Client: The target is a thioredoxin from an unclassified Streptomyces, with this sequence: MSTVRAITDDDFEEAVRSADRPVLVDFWAPWCGPCRAMGPILDAMAQAHEGRIDIVKVNLDESPQAAQRHGVSSIPALLLFSRGEVVTTLVGARPRTMIESAIADYL

The starting design is a 66-residue minibinder: PPSVEEVVARLRSLSPEEIRRRGLGVFLRPLDGDRYLLVVRAPEGYAFRPIDEADARRVRDAYRAL

Here is the predicted structure of the unmutated complex.
């Protein structure tokens, strides 16, 4: 069963730069209700798009530096990386159809 | 995200009615070491910035004065 993999500040740059596929990064925190509501949506997307994109998550309580480095100053936030570059940014909780529409060119 | 100075000023200006209606909208999350996330409620979630312990104390002092 495919699930959204947790990554940290220590492995963030390798995860997004060395990936063979686009990487959708979920910046979240346990105290953020809207962030938690996105979890099941992203889990379903990871299964539906297995082999086409990777979906990972970064917990701000444990790993604040990736967000700082990439200009993320609010959550929920989704950043799509393609070949190490941010190509799409979504801020705020979004329904699955909006997320998939925003990243459609990479699915 | 607001600066520490803006957050402190906001906390000092809150009325009991505003707190009851909207809540404080500000809190701290501990990080590794002596660092904290300053978190502020925003329309679509939460805005945040990492701050040091000295700045966290300034926020806590303003909060405790409510």
């Amino acid at each position: 069963m495919s699930t959204v993999r947790a990554i940290t500040d220590d492995d963030f740059e390798e995860a997004v730069r060395s990936a063979d596929r686009p990487v959708l990064v979920d910046f979240w925190a346990p105290w953020c209700g809207p962030c938690r509501a996105m979890g099941p949506i992203l889990d379903a997307m990871a299964q539906a798009h297995e082999g086409r994109i990777d979906i990972v998550k970064v917990n701000l309580d444990e790993s604040p530096q990736a967000a700082q480095r990439h200009g993320v100053s609010s959550i929920p936030a989704l950043l799509l990386f393609s070949r190490g570059e941010v190509v799409t940014t979504l801020v705020g909780a979004r329904p699955r159809t909006m997320i998939e529409s925003a990243i459609a060119d990479y699915l | 995200p607001p600066s520490v100075e803006e957050v402190v000023a906001r906390l000092r200006s809150l009325s009991p009615e505003e707190i009851r209606r909207r809540g404080l909208g500000v809190f701290l999350r501990p990080l590794d070491g002596d660092r904290y996330l300053l978190v502020v409620r925003a329309p679509e979630g939460y805005a945040f910035r990492p701050i040091d312990e000295a700045d966290a104390r300034r926020v806590r002092d303003a909060y405790r004065a409510l």

How does it sit on the target?

Consultant: All structures and binding changes here are computational predictions, unconfirmed by measurement. The binder lays three strands against the target. Its Tyr46 and Phe48 form backbone hydrogen bonds with target Ile75 and Ser73. Binder Phe27, Arg29, Val39 and Tyr46 gather around target Trp31, while Leu37 and Phe48 rest on target Leu60, and Leu31 on target Asp61 and Pro64. Salt bridges join binder Arg29 to target Asp61 and binder Glu44 to target Arg94.

Client: What does R29H do, in the binder's first strand?

Consultant: Predicted affinity decreases sharply. Arg29 lies against target Trp31 and pairs with Asp61. Histidine still touches and hydrogen-bonds to Asp61, but loses the salt bridge and the tryptophan contact. Its short, rigid, polar ring may fit this partly hydrophobic site poorly. The starting design remains the running best.

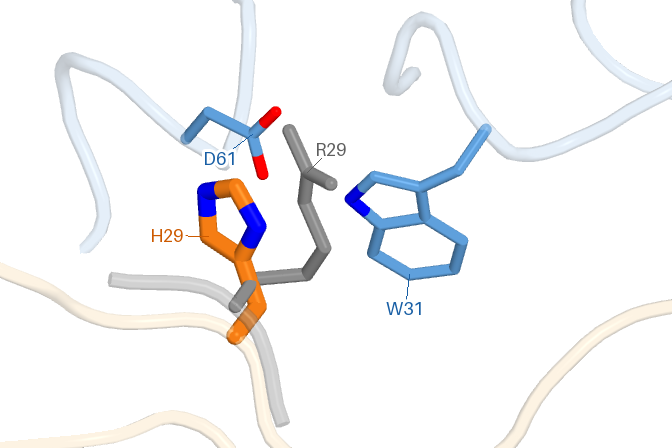
R29H beside target Trp31 and Asp61, with the old side chain gray, the new one orange and target residues blue. In every panel, a dashed line is a polar contact in that particular model; the text goes by what most predictions agree on, which may be fewer bonds.

Client: And R29L together with D55S?

Consultant: This design is predicted to bind better and becomes the running best. Leu29 gives up the salt bridge and target Trp31, packing instead against target Leu60 and Asp61. Binder Leu31 gains a backbone hydrogen bond to target Gln65, and binder Glu44 loses its salt bridge. Position 55, in the third helix, has no stable target contact either way. Hydrophobic packing by Leu29 is therefore the likelier cause, though the substitutions are not separated.

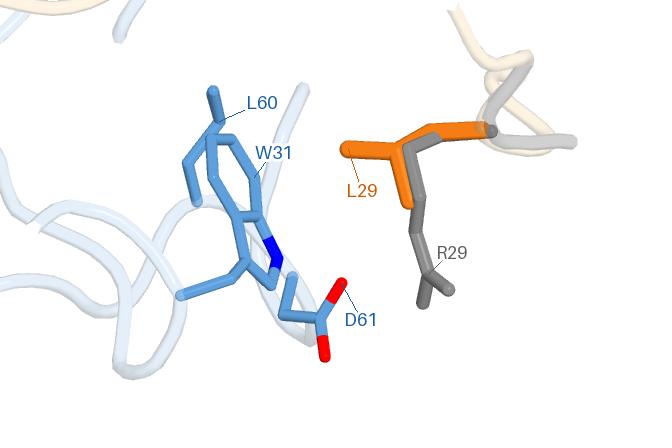
R29L with target Trp31, Leu60 and Asp61, the old binder overlaid on the new pose.

Client: Further along that strand, what about L31W?

Consultant: The predicted effect is strongly negative. Leu31 lies against target Pro64 and Gln68; the tryptophan contacts Leu60 and Pro64, and the hydrogen bond to Gln65 disappears. Binder Leu29 and Leu37 both lose target Leu60, suggesting that the bulky ring displaces its neighbors. New contacts elsewhere, including the restored Glu44 salt bridge, do not compensate.

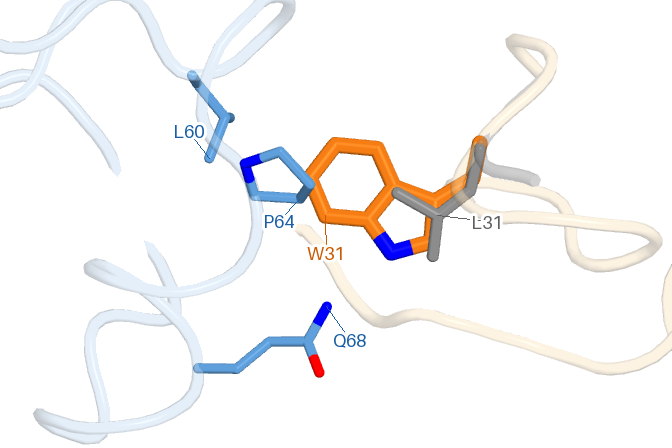
L31W with target Leu60, Pro64 and Gln68, the old binder overlaid on the new pose.

Client: How does F48E fare, in the third strand?

Consultant: It is far less likely to bind, by the model, and has no reliable placement on the target. Phe48 covers a largely nonpolar patch made of target Leu60, Ala67, Val72, Ser73, Ser74 and Ile75. Glutamate would bring a charge there with no opposite charge to pair with, which is probably costly.

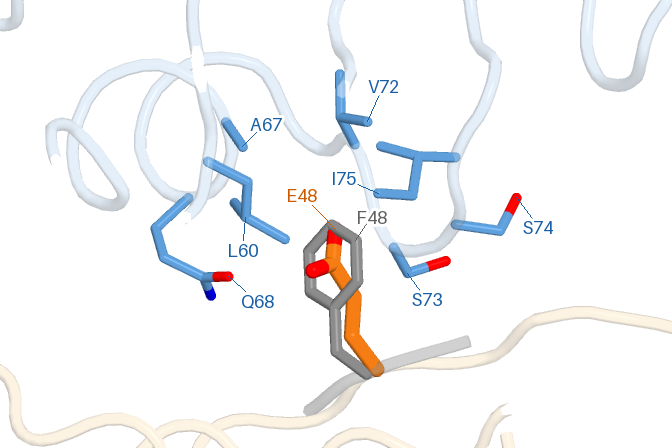
F48E overlaid on the earlier design's pose, with target residues including Leu60, Ala67, Val72 and Ile75.

Client: And F48L at the same position?

Consultant: Predicted affinity increases, making this the running best. Leu48 loses target Ala67 and Ile75 but retains Leu60, Val72, Ser73 and Ser74, along with the backbone hydrogen bond to Ser73. Binder Leu29 now reaches target Pro64, Tyr46 leans on target Ile75, and Asp32 replaces Leu31 in the backbone hydrogen bond to target Gln65. A smaller hydrophobic side chain may let the strands settle more comfortably.

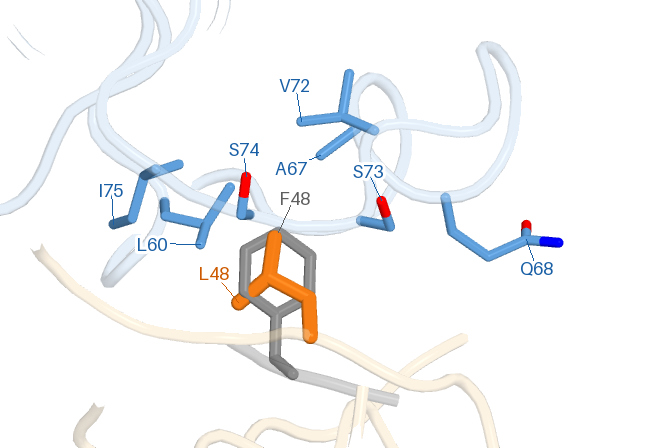
F48L among target residues including Leu60, Ala67, Val72, Ser73 and Ile75.

Client: What happens with P30N, in the first strand?

Consultant: The substitution is computed to be highly unfavorable. Pro30 only grazes target Pro64 and Gln65, and asparagine grazes just Pro64, so direct contacts explain little. Binder Leu29 loses target Asp61, and the hydrogen bond to Gln65 shifts back from Asp32 to Leu31. Proline restricts the backbone, so it may hold the adjacent leucines in position.

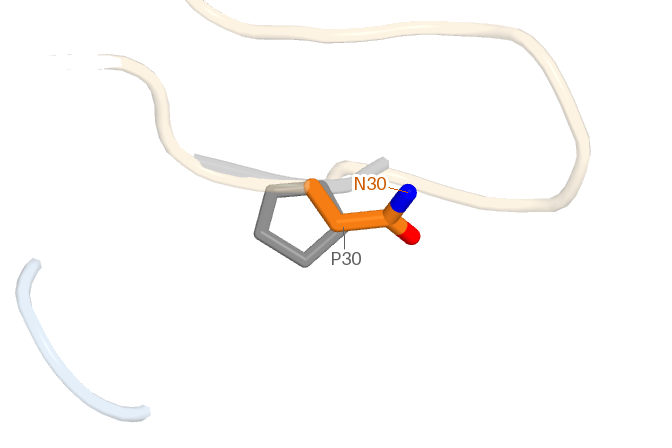
P30N, with no target residue near enough to be drawn.

Client: What about L37K, in the second strand?

Consultant: It is predicted to bind much worse, and the complex has no dependable arrangement. Leu37 sits against target Leu60, as do binder Leu29 and Leu48. Lysine would introduce a charged group into that hydrophobic cluster, where shedding its surrounding water is presumably expensive.

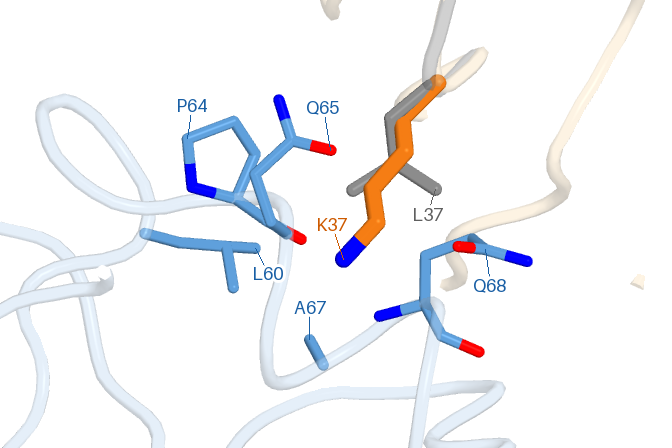
L37K overlaid on the earlier design's pose, with target Leu60, Pro64, Gln65, Ala67 and Gln68.

Client: And E44M, in the loop before the third strand?

Consultant: Predicted affinity is essentially unchanged, so the running best keeps Glu44. Both glutamate and methionine merely brush target Pro34, Ile75 and Pro76, although binder Tyr46 loses its packing against Ile75. Position 44 seems too peripheral for a hydrophobic side chain to gain much.

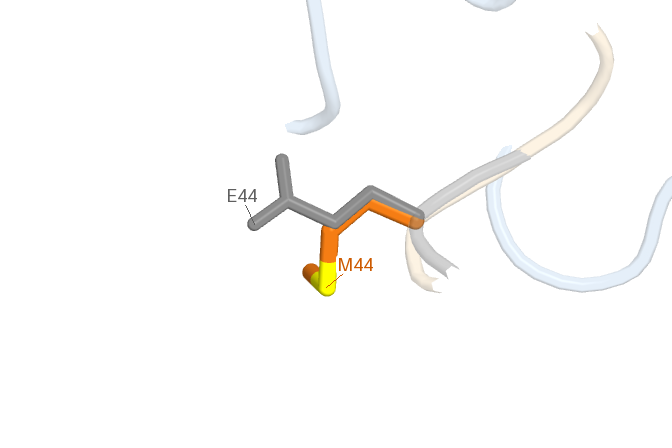
E44M, with no target residue within drawing range.

Client: How does L31Y combined with Y46L come out?

Consultant: Predicted affinity falls steeply, and no trustworthy binding geometry emerges. In the running best, Tyr46 packs against target Trp31, Cys32 and Ile75 and hydrogen-bonds to the backbone of target Trp31. Leucine has neither its ring nor its hydroxyl. Meanwhile, tyrosine at binder position 31 adds bulk beside target Pro64, Gln65 and Gln68. Either substitution could be responsible.

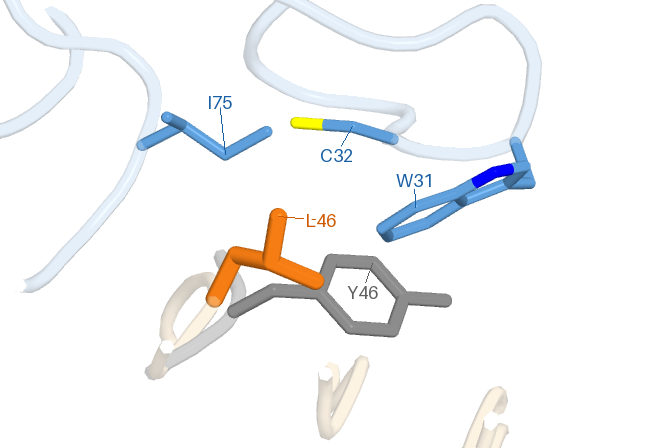
Y46L with target Trp31, Cys32 and Ile75.

Client: What does L48H do?

Consultant: The predicted effect is large and negative, with no convincing pose. Leu48 supplies a nonpolar surface to target Leu60 and Val72. Phenylalanine is accommodated here, so ring size is an unlikely explanation. More plausibly histidine, like glutamate, puts polar atoms where they lack partners.

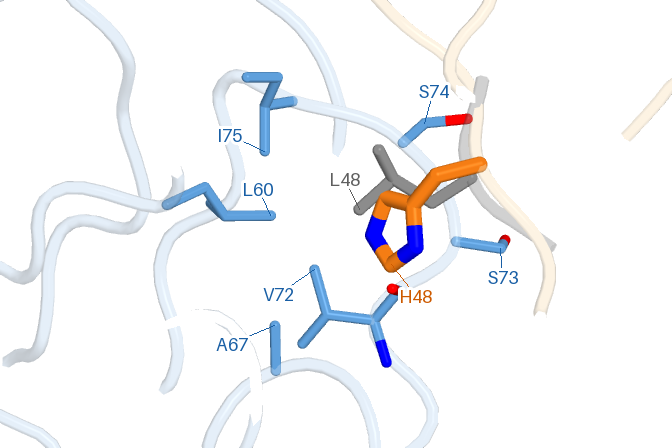
L48H among target residues including Leu60, Ala67, Val72 and Ile75.

Client: And L31F with E44D?

Consultant: The pair is much less likely to bind, by the model. Phe31 keeps target Pro64 and Gln68 but not Gln65. Binder Leu29 loses target Asp61 and Pro64, and Asp32 loses its hydrogen bond to Gln65. Asp44 skims the same residues as Glu44 does. That points toward the phenylalanine, though this design alone cannot establish it.

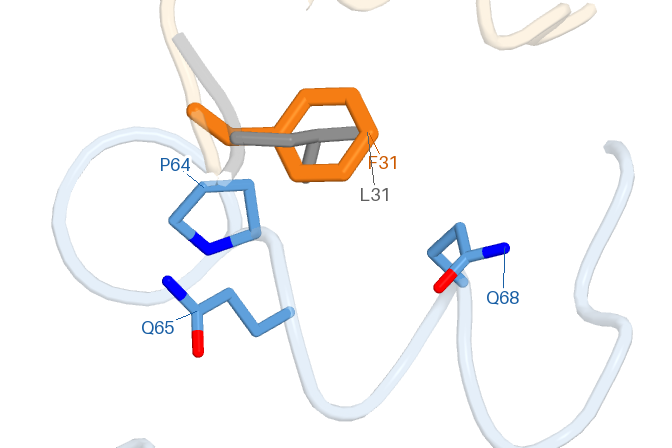
L31F, from the design with E44D, beside target Pro64, Gln65 and Gln68.

Client: What about Y46Q and P50V, both in the third strand?

Consultant: Together they are computed to be very unfavorable, leaving the binder's position uncertain. Glutamine can hydrogen-bond, but lacks the broad aromatic face that Tyr46 presents to target Trp31 and Cys32. Valine replaces a proline that rests on target Gln68 and constrains the backbone. Their separate effects are unknown.

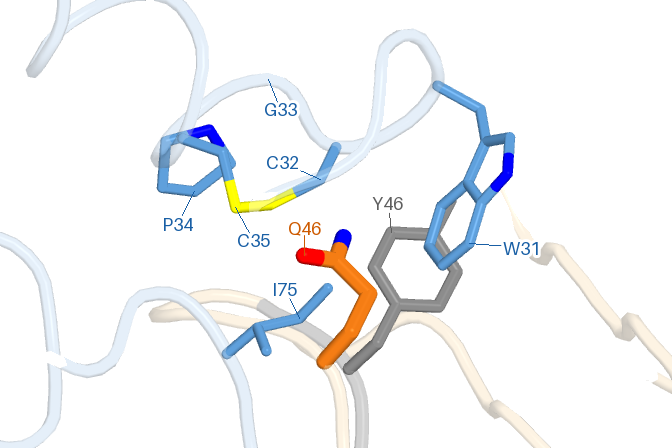
Y46Q with target residues including Trp31, Cys32, Pro34 and Ile75.

Client: How does L31F do by itself?

Consultant: Predicted affinity again decreases greatly. The same contacts vanish: binder position 31 with target Gln65, Leu29 with target Asp61 and Pro64, and the Asp32 hydrogen bond. Phenylalanine thus suffices for the loss without E44D. Taken with the tryptophan result, this suggests that an aromatic ring here pushes the first strand out of its preferred fit.

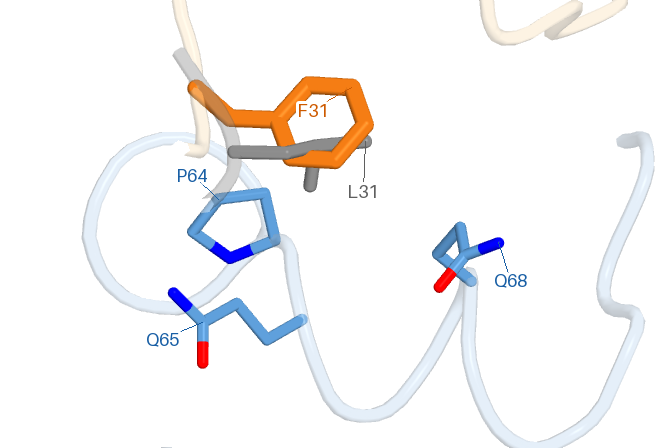
L31F as a single substitution, beside target Pro64, Gln65 and Gln68.

Client: And L31K alongside Y46F?

Consultant: This design is predicted to bind far worse, and the model cannot place it with confidence. Phenylalanine preserves the ring of Tyr46 but removes the hydroxyl, its likely link to the backbone of target Trp31. Lysine puts a charge where Leu31 packs on target Pro64. Since both change together, this does not prove that the hydroxyl is essential.

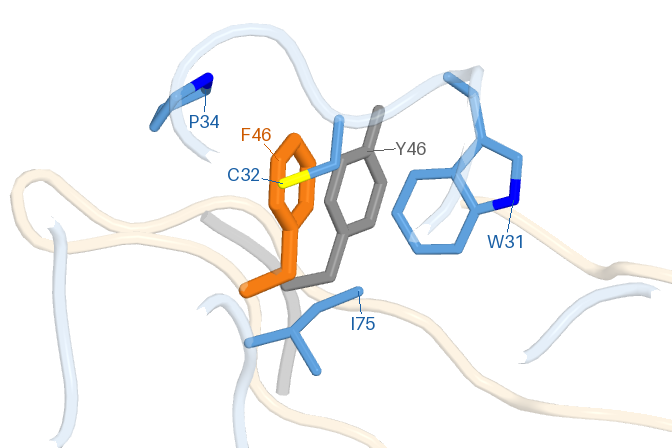
Y46F with target Trp31, Cys32, Pro34 and Ile75.

Client: What is the effect of F27R, in the first strand?

Consultant: The predicted effect is positive, and this becomes the running best. Arg27 packs against target Trp31 just as Phe27 does, and the only other change is that binder Pro1 leaves target Ser73. The contacts do not explain the gain. Arginine can form a cation–pi interaction with tryptophan while staying partly solvated, but that is only a possibility here.

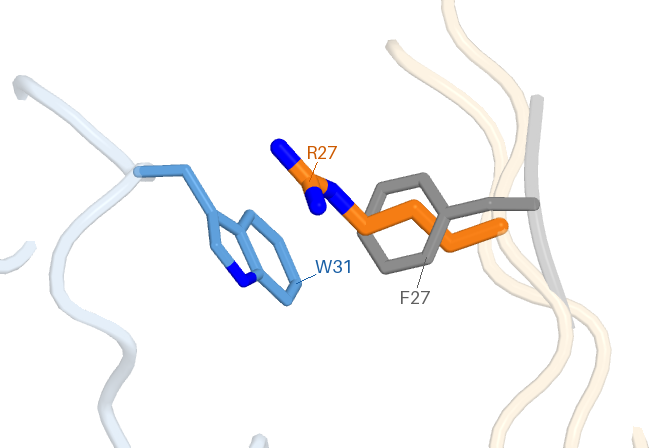
F27R next to target Trp31.

Client: What about L37P with Y46E?

Consultant: The design is far less likely to bind, by the model, and no credible pose remains. Proline removes a backbone NH and may distort the second strand, where Leu37 meets target Leu60. Glutamate swaps the ring of Tyr46 for a charge beside target Trp31, Cys32 and Ile75. Either might disrupt the interface.

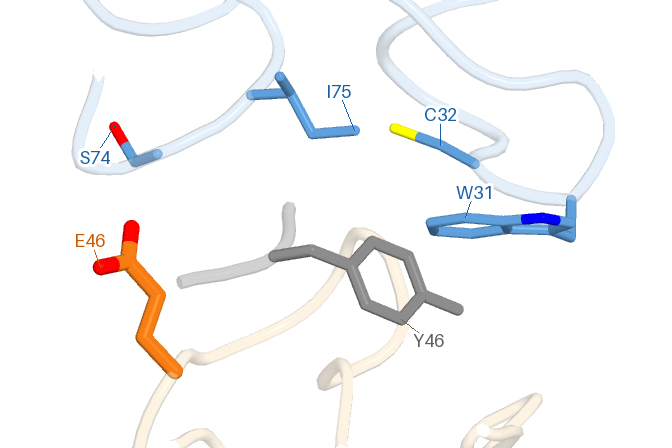
Y46E overlaid on the earlier design's pose, with target Trp31, Cys32, Ser74 and Ile75.

Client: And R27L with L31V?

Consultant: Predicted affinity drops substantially. Leu27 still contacts target Trp31. Val31 keeps target Pro64, Gln65 and Gln68 and makes a backbone hydrogen bond to Gln65, but binder Leu37 loses target Leu60. The shorter valine may shift the sheet, or leucine may suit the tryptophan less well than arginine; the contacts cannot decide between them.

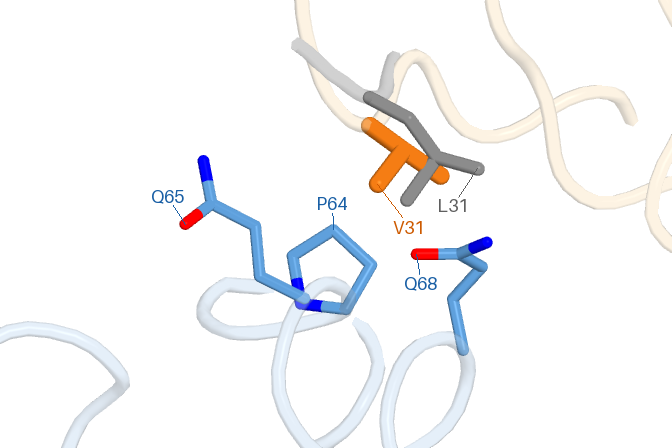
L31V beside target Pro64, Gln65 and Gln68.

Client: Which design is best overall?

Consultant: The one carrying F27R, R29L, F48L and D55S. It is predicted to bind much better than the starting design, with a confidently modelled interface. Its sequence is: PPSVEEVVARLRSLSPEEIRRRGLGVRLLPLDGDRYLLVVRAPEGYALRPIDEASARRVRDAYRAL

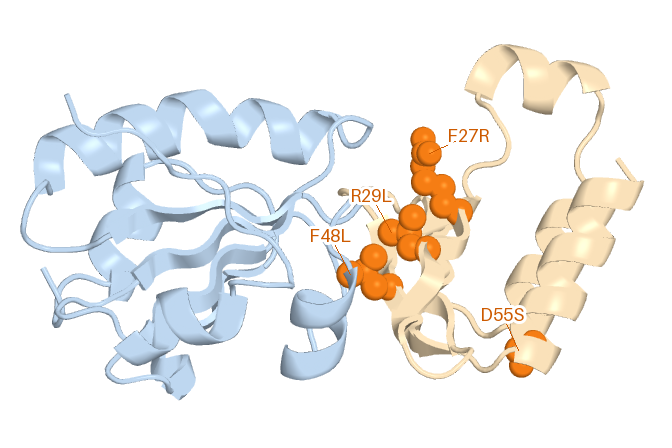
The final complex, with the target pale blue, the binder pale orange and side chains that differ from the start as orange spheres.

Client: So what does this target want from a binder?

Consultant: The predictions favor a sheet whose third strand makes backbone hydrogen bonds to target Ser73 and Ile75, with binder Leu29, Leu37 and Leu48 clustered around target Leu60. At position 48, leucine is preferred to phenylalanine, and glutamate and histidine should be avoided. So should lysine at 37 and histidine at 29. The starting salt bridges appear dispensable.

Around target Trp31, the predictions favor binder Arg27 and Tyr46, with Val39 also in contact. Every design that replaces Tyr46 fares badly, though each carries a second substitution.

Against target Pro64, Gln65 and Gln68, they favor leucine at binder position 31 over bulky aromatics, with Pro30 retained beside it. Binder Asp32 and Pro50 complete that edge, while position 44 gains nothing evident from methionine. Overall, the predictions favor medium-sized hydrophobic side chains in the central cluster, with charge kept away from it.